The target was a DUF736 domain-containing protein, possibly a single domain of it, with the sequence: MPQIGQFTRETTGFVGRVHTLTLYRELTIVPAEPSDAENAPDYRIHHGADDGPEIGAGWKRTGERAGEYISLLIDDPALPQPIRANLFRDDDGGGAWSLHWTRPVKRGERK

The starting design was a 91-residue minibinder: GNSSAENRRAQRLFRRIADALFEDDEDEMRELEREYGVDMEELREEMEEMMEENRENYEEIARSLPRLSEEDLRDIQRNDFIAELAEYFAQ

A model of the two together, with the target as the first chain:
Amino acid sequence: MPQIGQFTRETTGFVGRVHTLTLYRELTIVPAEPSDAENAPDYRIHHGADDGPEIGAGWKRTGERAGEYISLLIDDPALPQPIRANLFRDDDGGGAWSLHWTRPVKRGERK
Amino acid sequence: GNSSAENRRAQRLFRRIADALFEDDEDEMRELEREYGVDMEELREEMEEMMEENRENYEEIARSLPRLSEEDLRDIQRNDFIAELAEYFAQ
């Protein structure tokens, strides 16, 4: 099952947790400061509360019919590799959101 | 700063690569190979590997989020591949 987290939409962002076999962390996702850079993140990800360590970033993506989803990158020295995931709205009310892991490509597996 | 400008150039390149592969645009693939020296056959293999590694994930997303159209799912996959390209070119 690729779902690795559950989040609740807040007034200015998201609060929730990532839950895998070895990772159980509460995260807060808050708006990043506006930037005119083409690939500037729309969100910053903090471990714990919004004043906790920054451990990642998020980008708004727009689907043709589904509206927004958010692409997340969680990258911290304690991780053996970065976690890529997508945050999708789970219900019609827009309050519950689910985080779905993107599996990394395994280079060199041919041997 | 200068890292922002470099990131914008890289992101535009990655988008062109992903668009060419997802749309099977052979003329654009030849142009990318000529212009940047990238190996588009190798990059297609990377795209296909990402799609196969995540086949069950994309199927579950489609099943659990029925409001996503087929076009939405392709956009999600394309954006996932663009992110993969950053890792590919970092090696």
């Amino acid at each position: 099952m690729p779902q690795i987290g559950q989040f609740t939409r807040e007034t200015t962002g998201f609060v929730g947790r990532v839950h895998t076999l070895t990772l159980y962390r509460e995260l807060t996702i808050v708006p990043a400061e506006p930037s005119d850079a083409e690939n500037a993140p729309d969100y910053r990800i903090h471990h714990g509360a919004d004043d906790g360590p920054e451990i990642g970033a998020g980008w708004k993506r727009t689907g043709e019919r589904a509206g927004e989803y958010i692409s997340l990158l969680i990258d911290d020295p304690a991780l053996p590799q970065p976690i890529r995931a997508n945050l999708f709205r789970d219900d019609d009310g827009g309050g519950a959101w689910s985080l779905h892991w993107t599996r990394p490509v395994k280079r060199g597996e041919r041997k | 700063g200068n890292s922002s400008a470099e990131n914008r150039r890289a992101q535009r390149l990655f988008r062109r690569i992903a668009d060419a592969l997802f749309e099977d645009d052979e003329d654009e693939m030849r142009e990318l190979e000529r212009e940047y020296g990238v190996d588009m056959e190798e990059l297609r293999e990377e795209m296909e590997e990402m799609m196969e590694e995540n086949r069950e994930n994309y199927e579950e997303i489609a099943r659990s989020l029925p409001r996503l159209s087929e076009e939405d799912l392709r956009d999600i996959q394309r954006n996932d591949f663009i992110a993969e390209l950053a890792e590919y070119f970092a090696q």

The site combined target strands bearing Y69, N86, F88, H100 and W101 with several loops. Binder helix 3 ran along the target segment from H100 to R107, the following binder loop lay over target F88 and R89, and helix 4 met target Y69 and N86. Binder helix 1 reached a separate target loop at E38 and N39. Every structure and ranking here came from a computed prediction of the interface; none was measured.

The first candidate carried N54→Q and Y88→W and ranked lower than the starting design, which remained the current lead. Binder N54, in helix 3, had rested against target T102 and R103 and hydrogen-bonded to the R103 backbone, while binder Y88, in helix 4, had only grazed target R107. Both replacements were larger, but the candidate could not be placed reliably on the target, so their contacts were unknown.

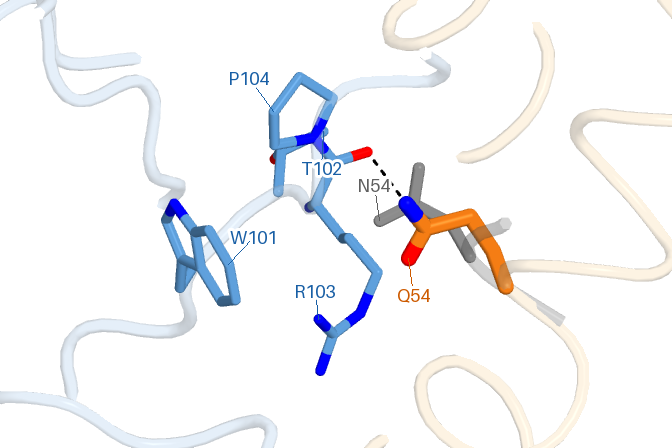
N54→Q beside target W101, T102, R103 and P104, with the old side chain in gray, the new one in orange and target residues in blue. Dashes in these pictures mark polar contacts in a single prediction; a bond that most other predictions lack is treated as absent in the text.

Q11→Y in helix 1, paired with E87→D in helix 4, ranked higher. The broad tyrosine ring touched target E38 as well as N39, where glutamine had reached only N39. Binder E87 had made little contact with target R107, whereas the shorter aspartate formed a salt bridge with target R84. Binder R67 also gained a salt bridge to target D91. Either mutation could have supplied the benefit, and both were carried forward.

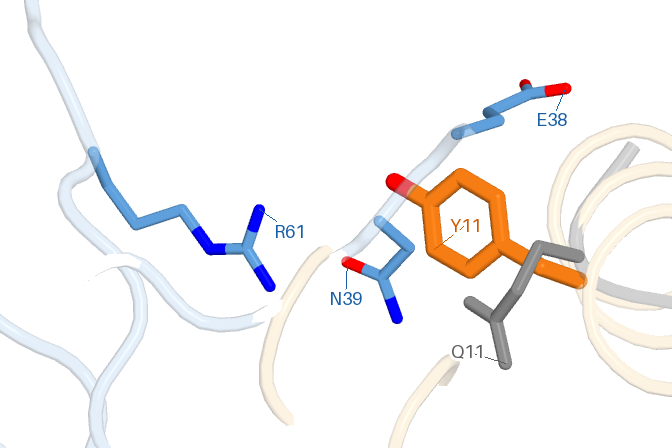
Q11→Y with target E38, N39 and R61.

With E46→W and N79→M, the design ranked lower than the current lead. In helix 3, tryptophan lay against target R107 in place of a salt bridge, although binder E49 picked up a bridge to that arginine. In helix 4, methionine touched target R61 but gave up asparagine's hydrogen bond to target Y69. The new packing may not have repaid the polar contacts it replaced, and neither mutation was kept.

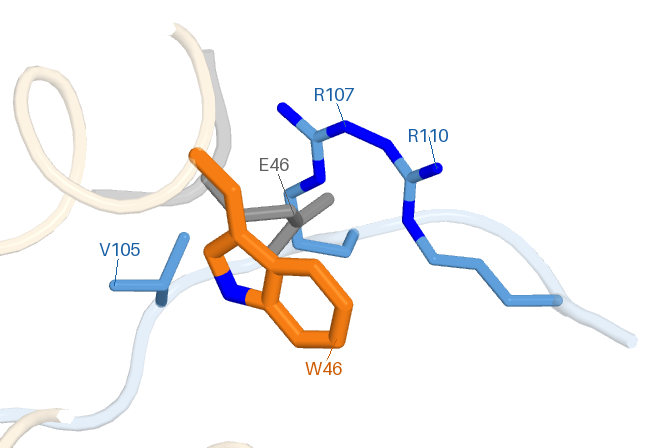
E46→W with target V105, R107 and R110.

A candidate combining Y11→L and N57→Y ranked far lower and yielded no dependable model of the complex. It removed the ring that lay on target E38 and N39, along with a helix 3 asparagine that touched target P2 and hydrogen-bonded to the target W101 backbone. Tyrosine plausibly could not reproduce that short-range bond, but the two effects were not separated.

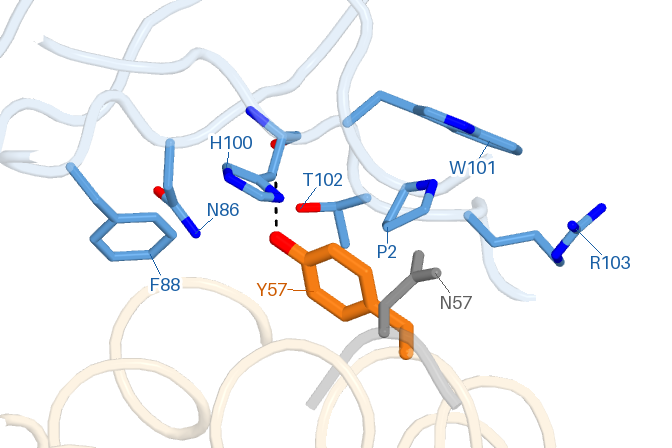
N57→Y with target P2, N86, F88 and H100 through R103.

E46→L and L65→F together ranked higher and became the current lead. Leucine 46 exchanged the salt bridge to target R107 for packing against target V105 and R107. In the binder loop, L65 had touched only target F88, while phenylalanine also reached target R89 and H100. An aromatic ring suits such flat neighbors, as leucine suits a valine, so broader nonpolar contact at either position could explain the gain. Binder R15 also came near the like-charged target R61.

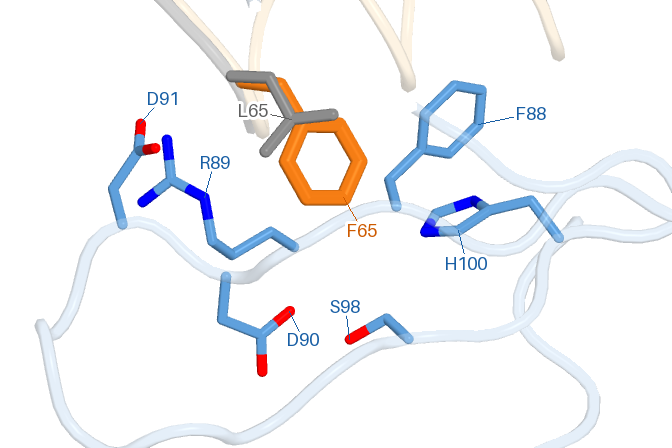
L65→F with target F88, R89, D90, D91, S98 and H100.

The pair R67→L and A83→W ranked far lower. In the binder loop, R67 had lain along target R89, hydrogen-bonded to its backbone and formed a salt bridge with target D91; leucine merely brushed target A66. In helix 4, tryptophan extended alanine's contact with target R84 to target W59 and L73, and binder E84 gained polar contacts. These additions did not rescue the candidate, perhaps because the loop lost its anchor or the bulky tryptophan fitted poorly.

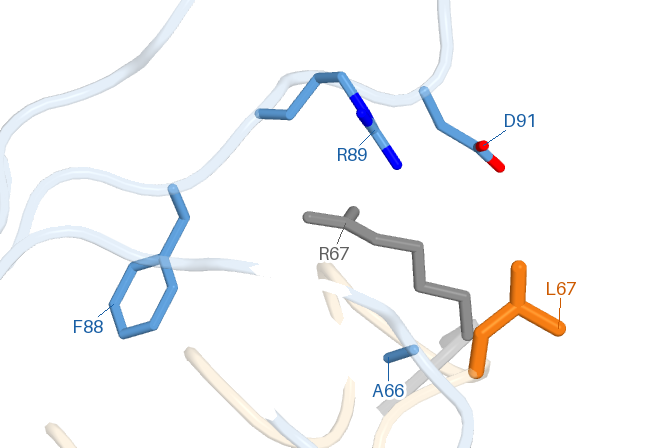
R67→L with target A66, F88, R89 and D91.

Introducing E60→F and A83→E gave a lower rank. Phenylalanine in helix 3 kept the contact with target P2 and added target M1 and H100, while glutamate 83 formed salt bridges with target R61 and R84. Binder Y11 lost its contact with target E38, but otherwise the contacts looked favorable and did not explain the decline.

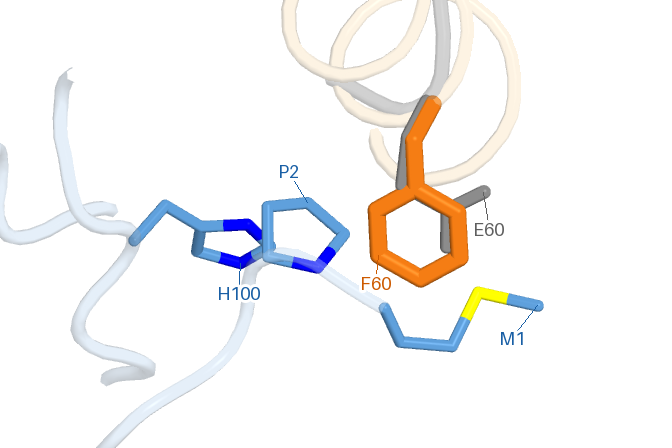
E60→F with target M1, P2 and H100.

R12→K, alone in helix 1, ranked about level with the current lead and was not adopted. Lysine preserved both the packing and the salt bridge with target E38, suggesting that either long, positively charged side chain could serve there.

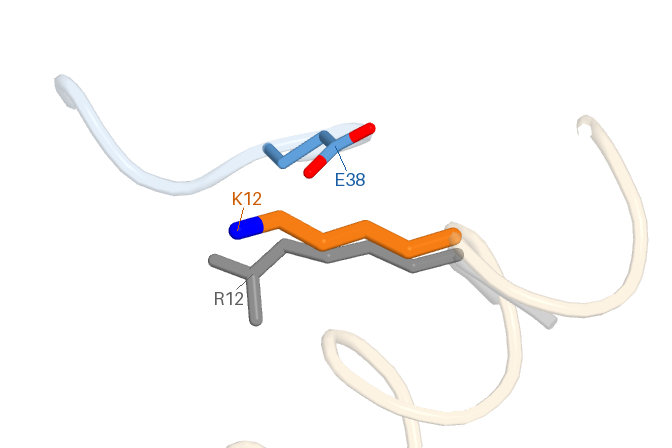
R12→K with target E38.

The loop mutation P66→H left the rank essentially unchanged. Proline had scarcely reached target D91, whereas histidine hydrogen-bonded to it through both backbone and side chain, and binder F65 gained contact with target D90. Such bonds may bring little when they replace bonds to water. Proline was retained.

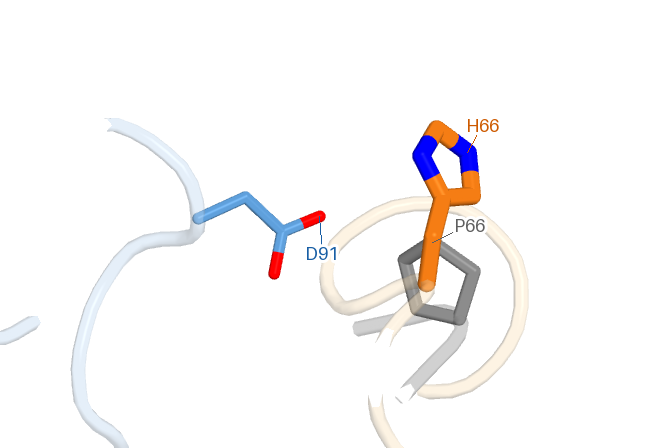
P66→H with target D91.

Two helix 3 mutations, N54→M and E60→L, ranked far lower, and the binder's position on the target became uncertain. Methionine lacks the amide with which N54 had bonded to the target R103 backbone, a possible cause. The simultaneous replacement of the glutamate resting on target P2 prevented a firm assignment.

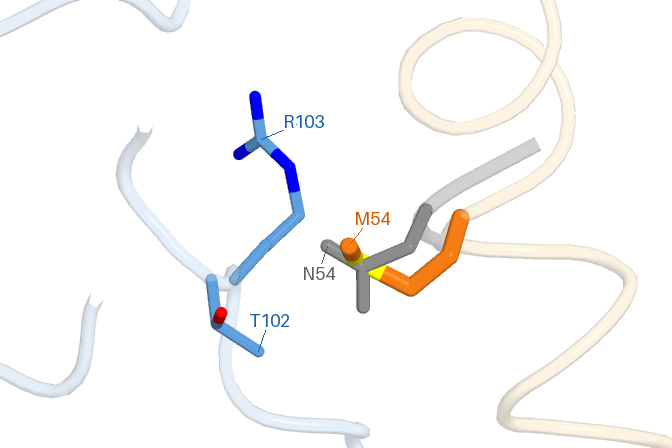
N54→M with target T102 and R103.

The candidate with R67→V and D80→Q also ranked far lower, with no trustworthy arrangement of the two chains. Valine could offer neither arginine's hydrogen bond to the target R89 backbone nor its salt bridge to target D91. In helix 4, D80 had hydrogen-bonded to target N86 and touched target T102, a geometry that the longer, neutral glutamine might not have matched.

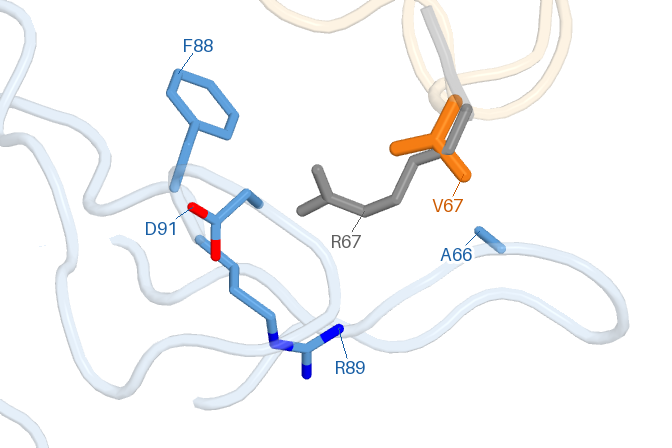
R67→V with target A66, F88, R89 and D91.

When N57→D was combined with E60→L, the design ranked lower. Both new residues still touched target P2, but aspartate 57 traded the hydrogen bond to the target W101 backbone for a salt bridge with target R103. Unlike asparagine, a charged aspartate side chain cannot donate a hydrogen bond, which may have mattered. Because L60 was compatible with a defined complex here, M54 became the likelier cause of the earlier, larger drop.

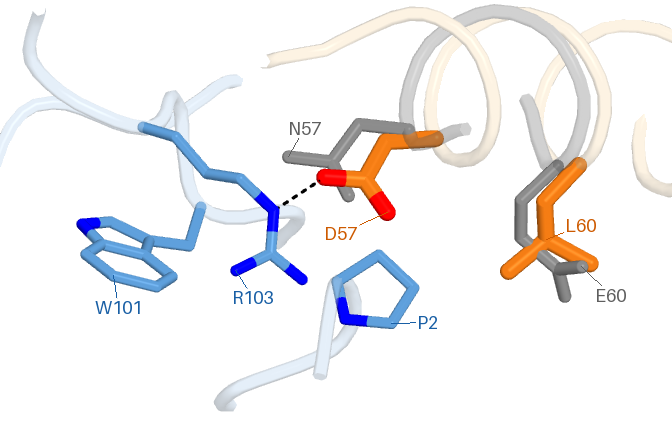
N57→D and E60→L with target P2, W101 and R103.

N54→F with F65→L ranked far lower than the current lead. No reliable complex emerged, so only the lost features could be identified: the amide that bonded to the target R103 backbone, and the ring that spanned target F88, R89 and H100.

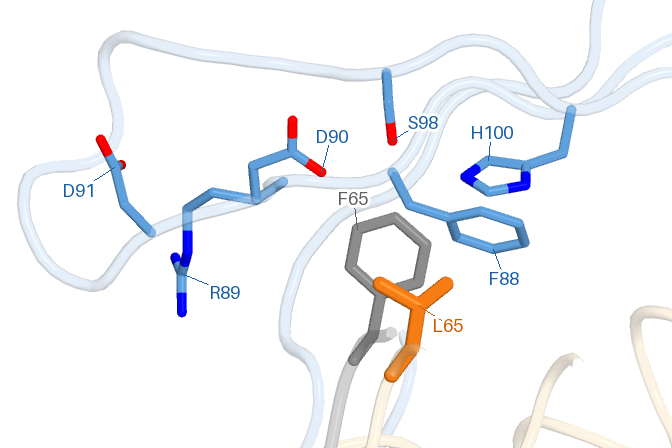
F65→L with target F88, R89, D90, D91, S98 and H100.

On its own, E84→D in helix 4 ranked lower. Aspartate kept glutamate's contact with target V105 and added a hydrogen bond to that residue's backbone and a salt bridge to target R84. Binder N79, however, lost contact with target R61. The shorter side chain may have shifted the helix, though the contacts gave no clear explanation.

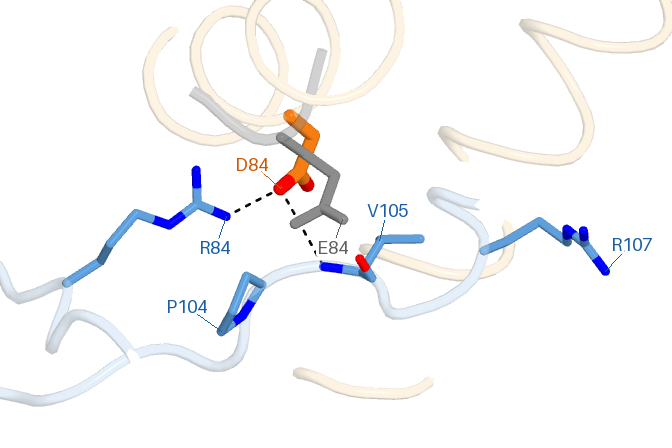
E84→D with target R84, P104, V105 and R107.

The single mutation N54→S ranked far lower. Serine hardly reached target R103, losing both the packing and the backbone hydrogen bond made by asparagine. This isolated position 54 and indicated that polarity alone was insufficient. Together with the paired mutations to glutamine, methionine and phenylalanine, it suggested a need for an amide at precisely asparagine's reach.

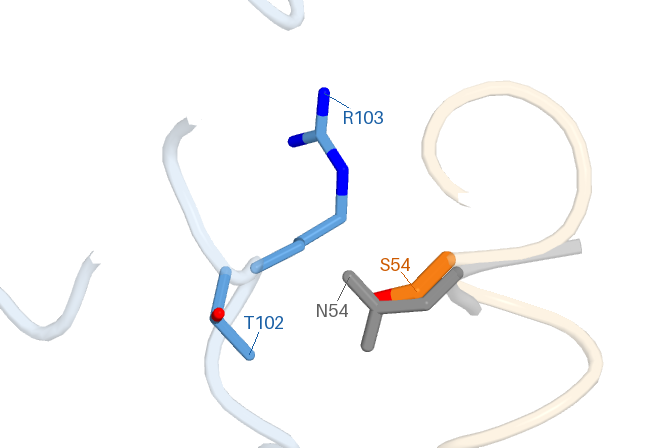
N54→S with target T102 and R103.

In the binder loop, F65→L and R67→K together ranked lower. Leucine retained only target F88. Lysine preserved the positive charge but paired with target D92, leaving target D91 and the R89 backbone. Either loss could have contributed. Since this candidate still had a defined position on the target, L65 alone was unlikely to explain the steep fall seen when it accompanied F54.

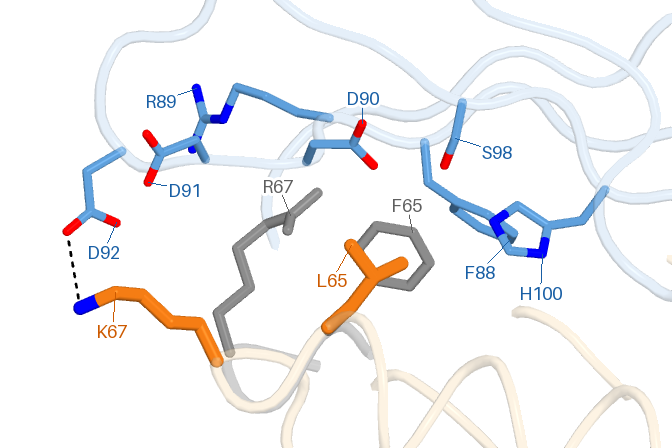
F65→L and R67→K with target F88 through D92, S98 and H100.

D75→Y and E84→W, both in helix 4, ranked about the same as the current lead and were not kept. Aspartate 75 had only skimmed target Y69; tyrosine lay against target R61, T62, G63 and Y69 and bonded to the T62 backbone. Tryptophan extended the contact with target V105 to R103 and P104 and bonded to the R103 backbone. Binder M50 lost its own contact with target V105, so some of the added packing may simply have displaced existing packing.

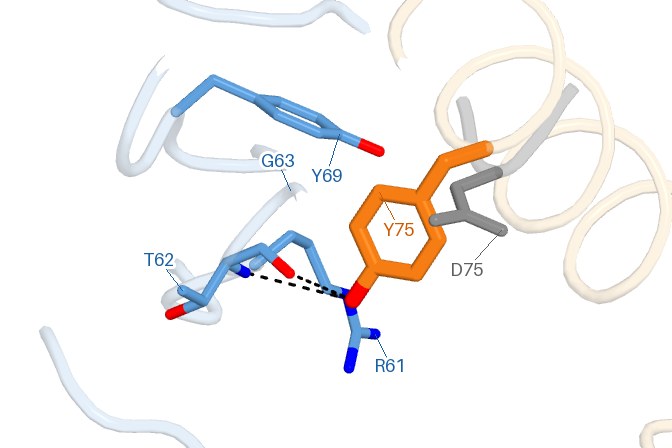
D75→Y with target R61, T62, G63 and Y69.

R67→Y ranked higher and became the current lead. Tyrosine preserved the hydrogen bond to the target R89 backbone and rested against target A66, R89 and D91. The salt bridge to target D91 disappeared, but so did the positive charge beside target R89. Nearby, binder F65 gained target S98 and binder L68 gained target F88. Keeping the backbone bond while relieving repulsion probably helped, consistent with the lower ranks of the leucine, valine and lysine candidates, none of which showed that bond.

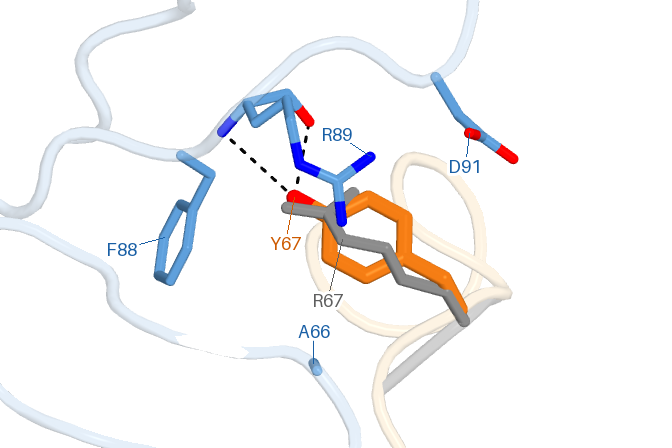
R67→Y with target A66, F88, R89 and D91.

L46→Q and I61→F, both in helix 3, ranked far lower, and the prediction did not settle on a reliable complex. Glutamine put a polar group where leucine had met target V105. Isoleucine 61 had fitted against target F88 and H100, which binder F65 also contacted, so another ring may have crowded that patch. Neither mutation was tested alone.

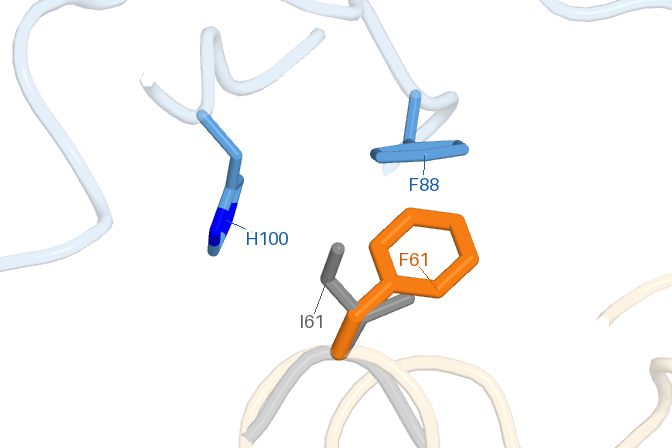
I61→F, overlaid on the current lead's pose, with target F88 and H100.

The best design carried Q11→Y, E46→L, L65→F, R67→Y and E87→D. It ranked far higher than the start and had a confidently predicted interface. Its sequence was: GNSSAENRRAYRLFRRIADALFEDDEDEMRELEREYGVDMEELRELMEEMMEENRENYEEIARSFPYLSEEDLRDIQRNDFIAELADYFAQ

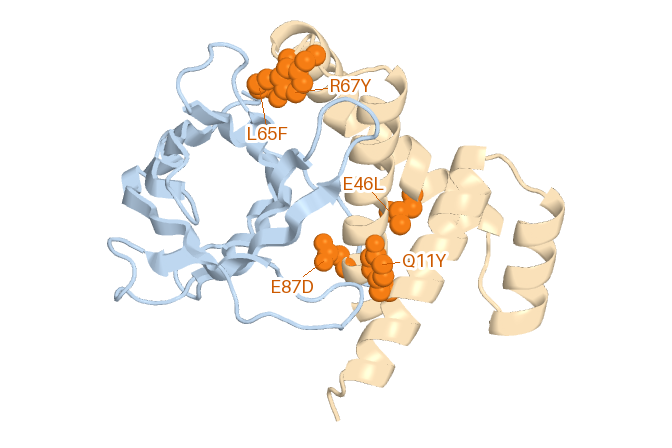
The final complex, with the target in pale blue, the binder in pale orange and side chains that differ from the start as orange spheres.

Overall, the predictions favored a binder that hydrogen-bonded to the target's backbone and covered the patch around target F88 and H100. The clearest preferences were asparagine at binder position 54, bonding to target R103, and tyrosine at 67, bonding to target R89 without a like charge. Paired mutations gave less direct support for isoleucine at 61 and an aromatic ring at 65 over the patch, and for binder N57, N79 and D80 as polar partners of target W101, Y69 and N86, respectively.

Around this core, the favored design placed tyrosine at 11 against target E38 and N39, leucine at 46 against target V105, and aspartate at 87 opposite target R84, although none was tested alone. Either arginine or lysine served at 12. The predictions disfavored replacing binder N54, shortening binder E84 to aspartate, and combinations that gave up the backbone bonds at 57 or 67. Extra bulk or additional polar contacts at binder positions 60, 66, 75, 83 and 84 brought no predicted gain in the candidates tried.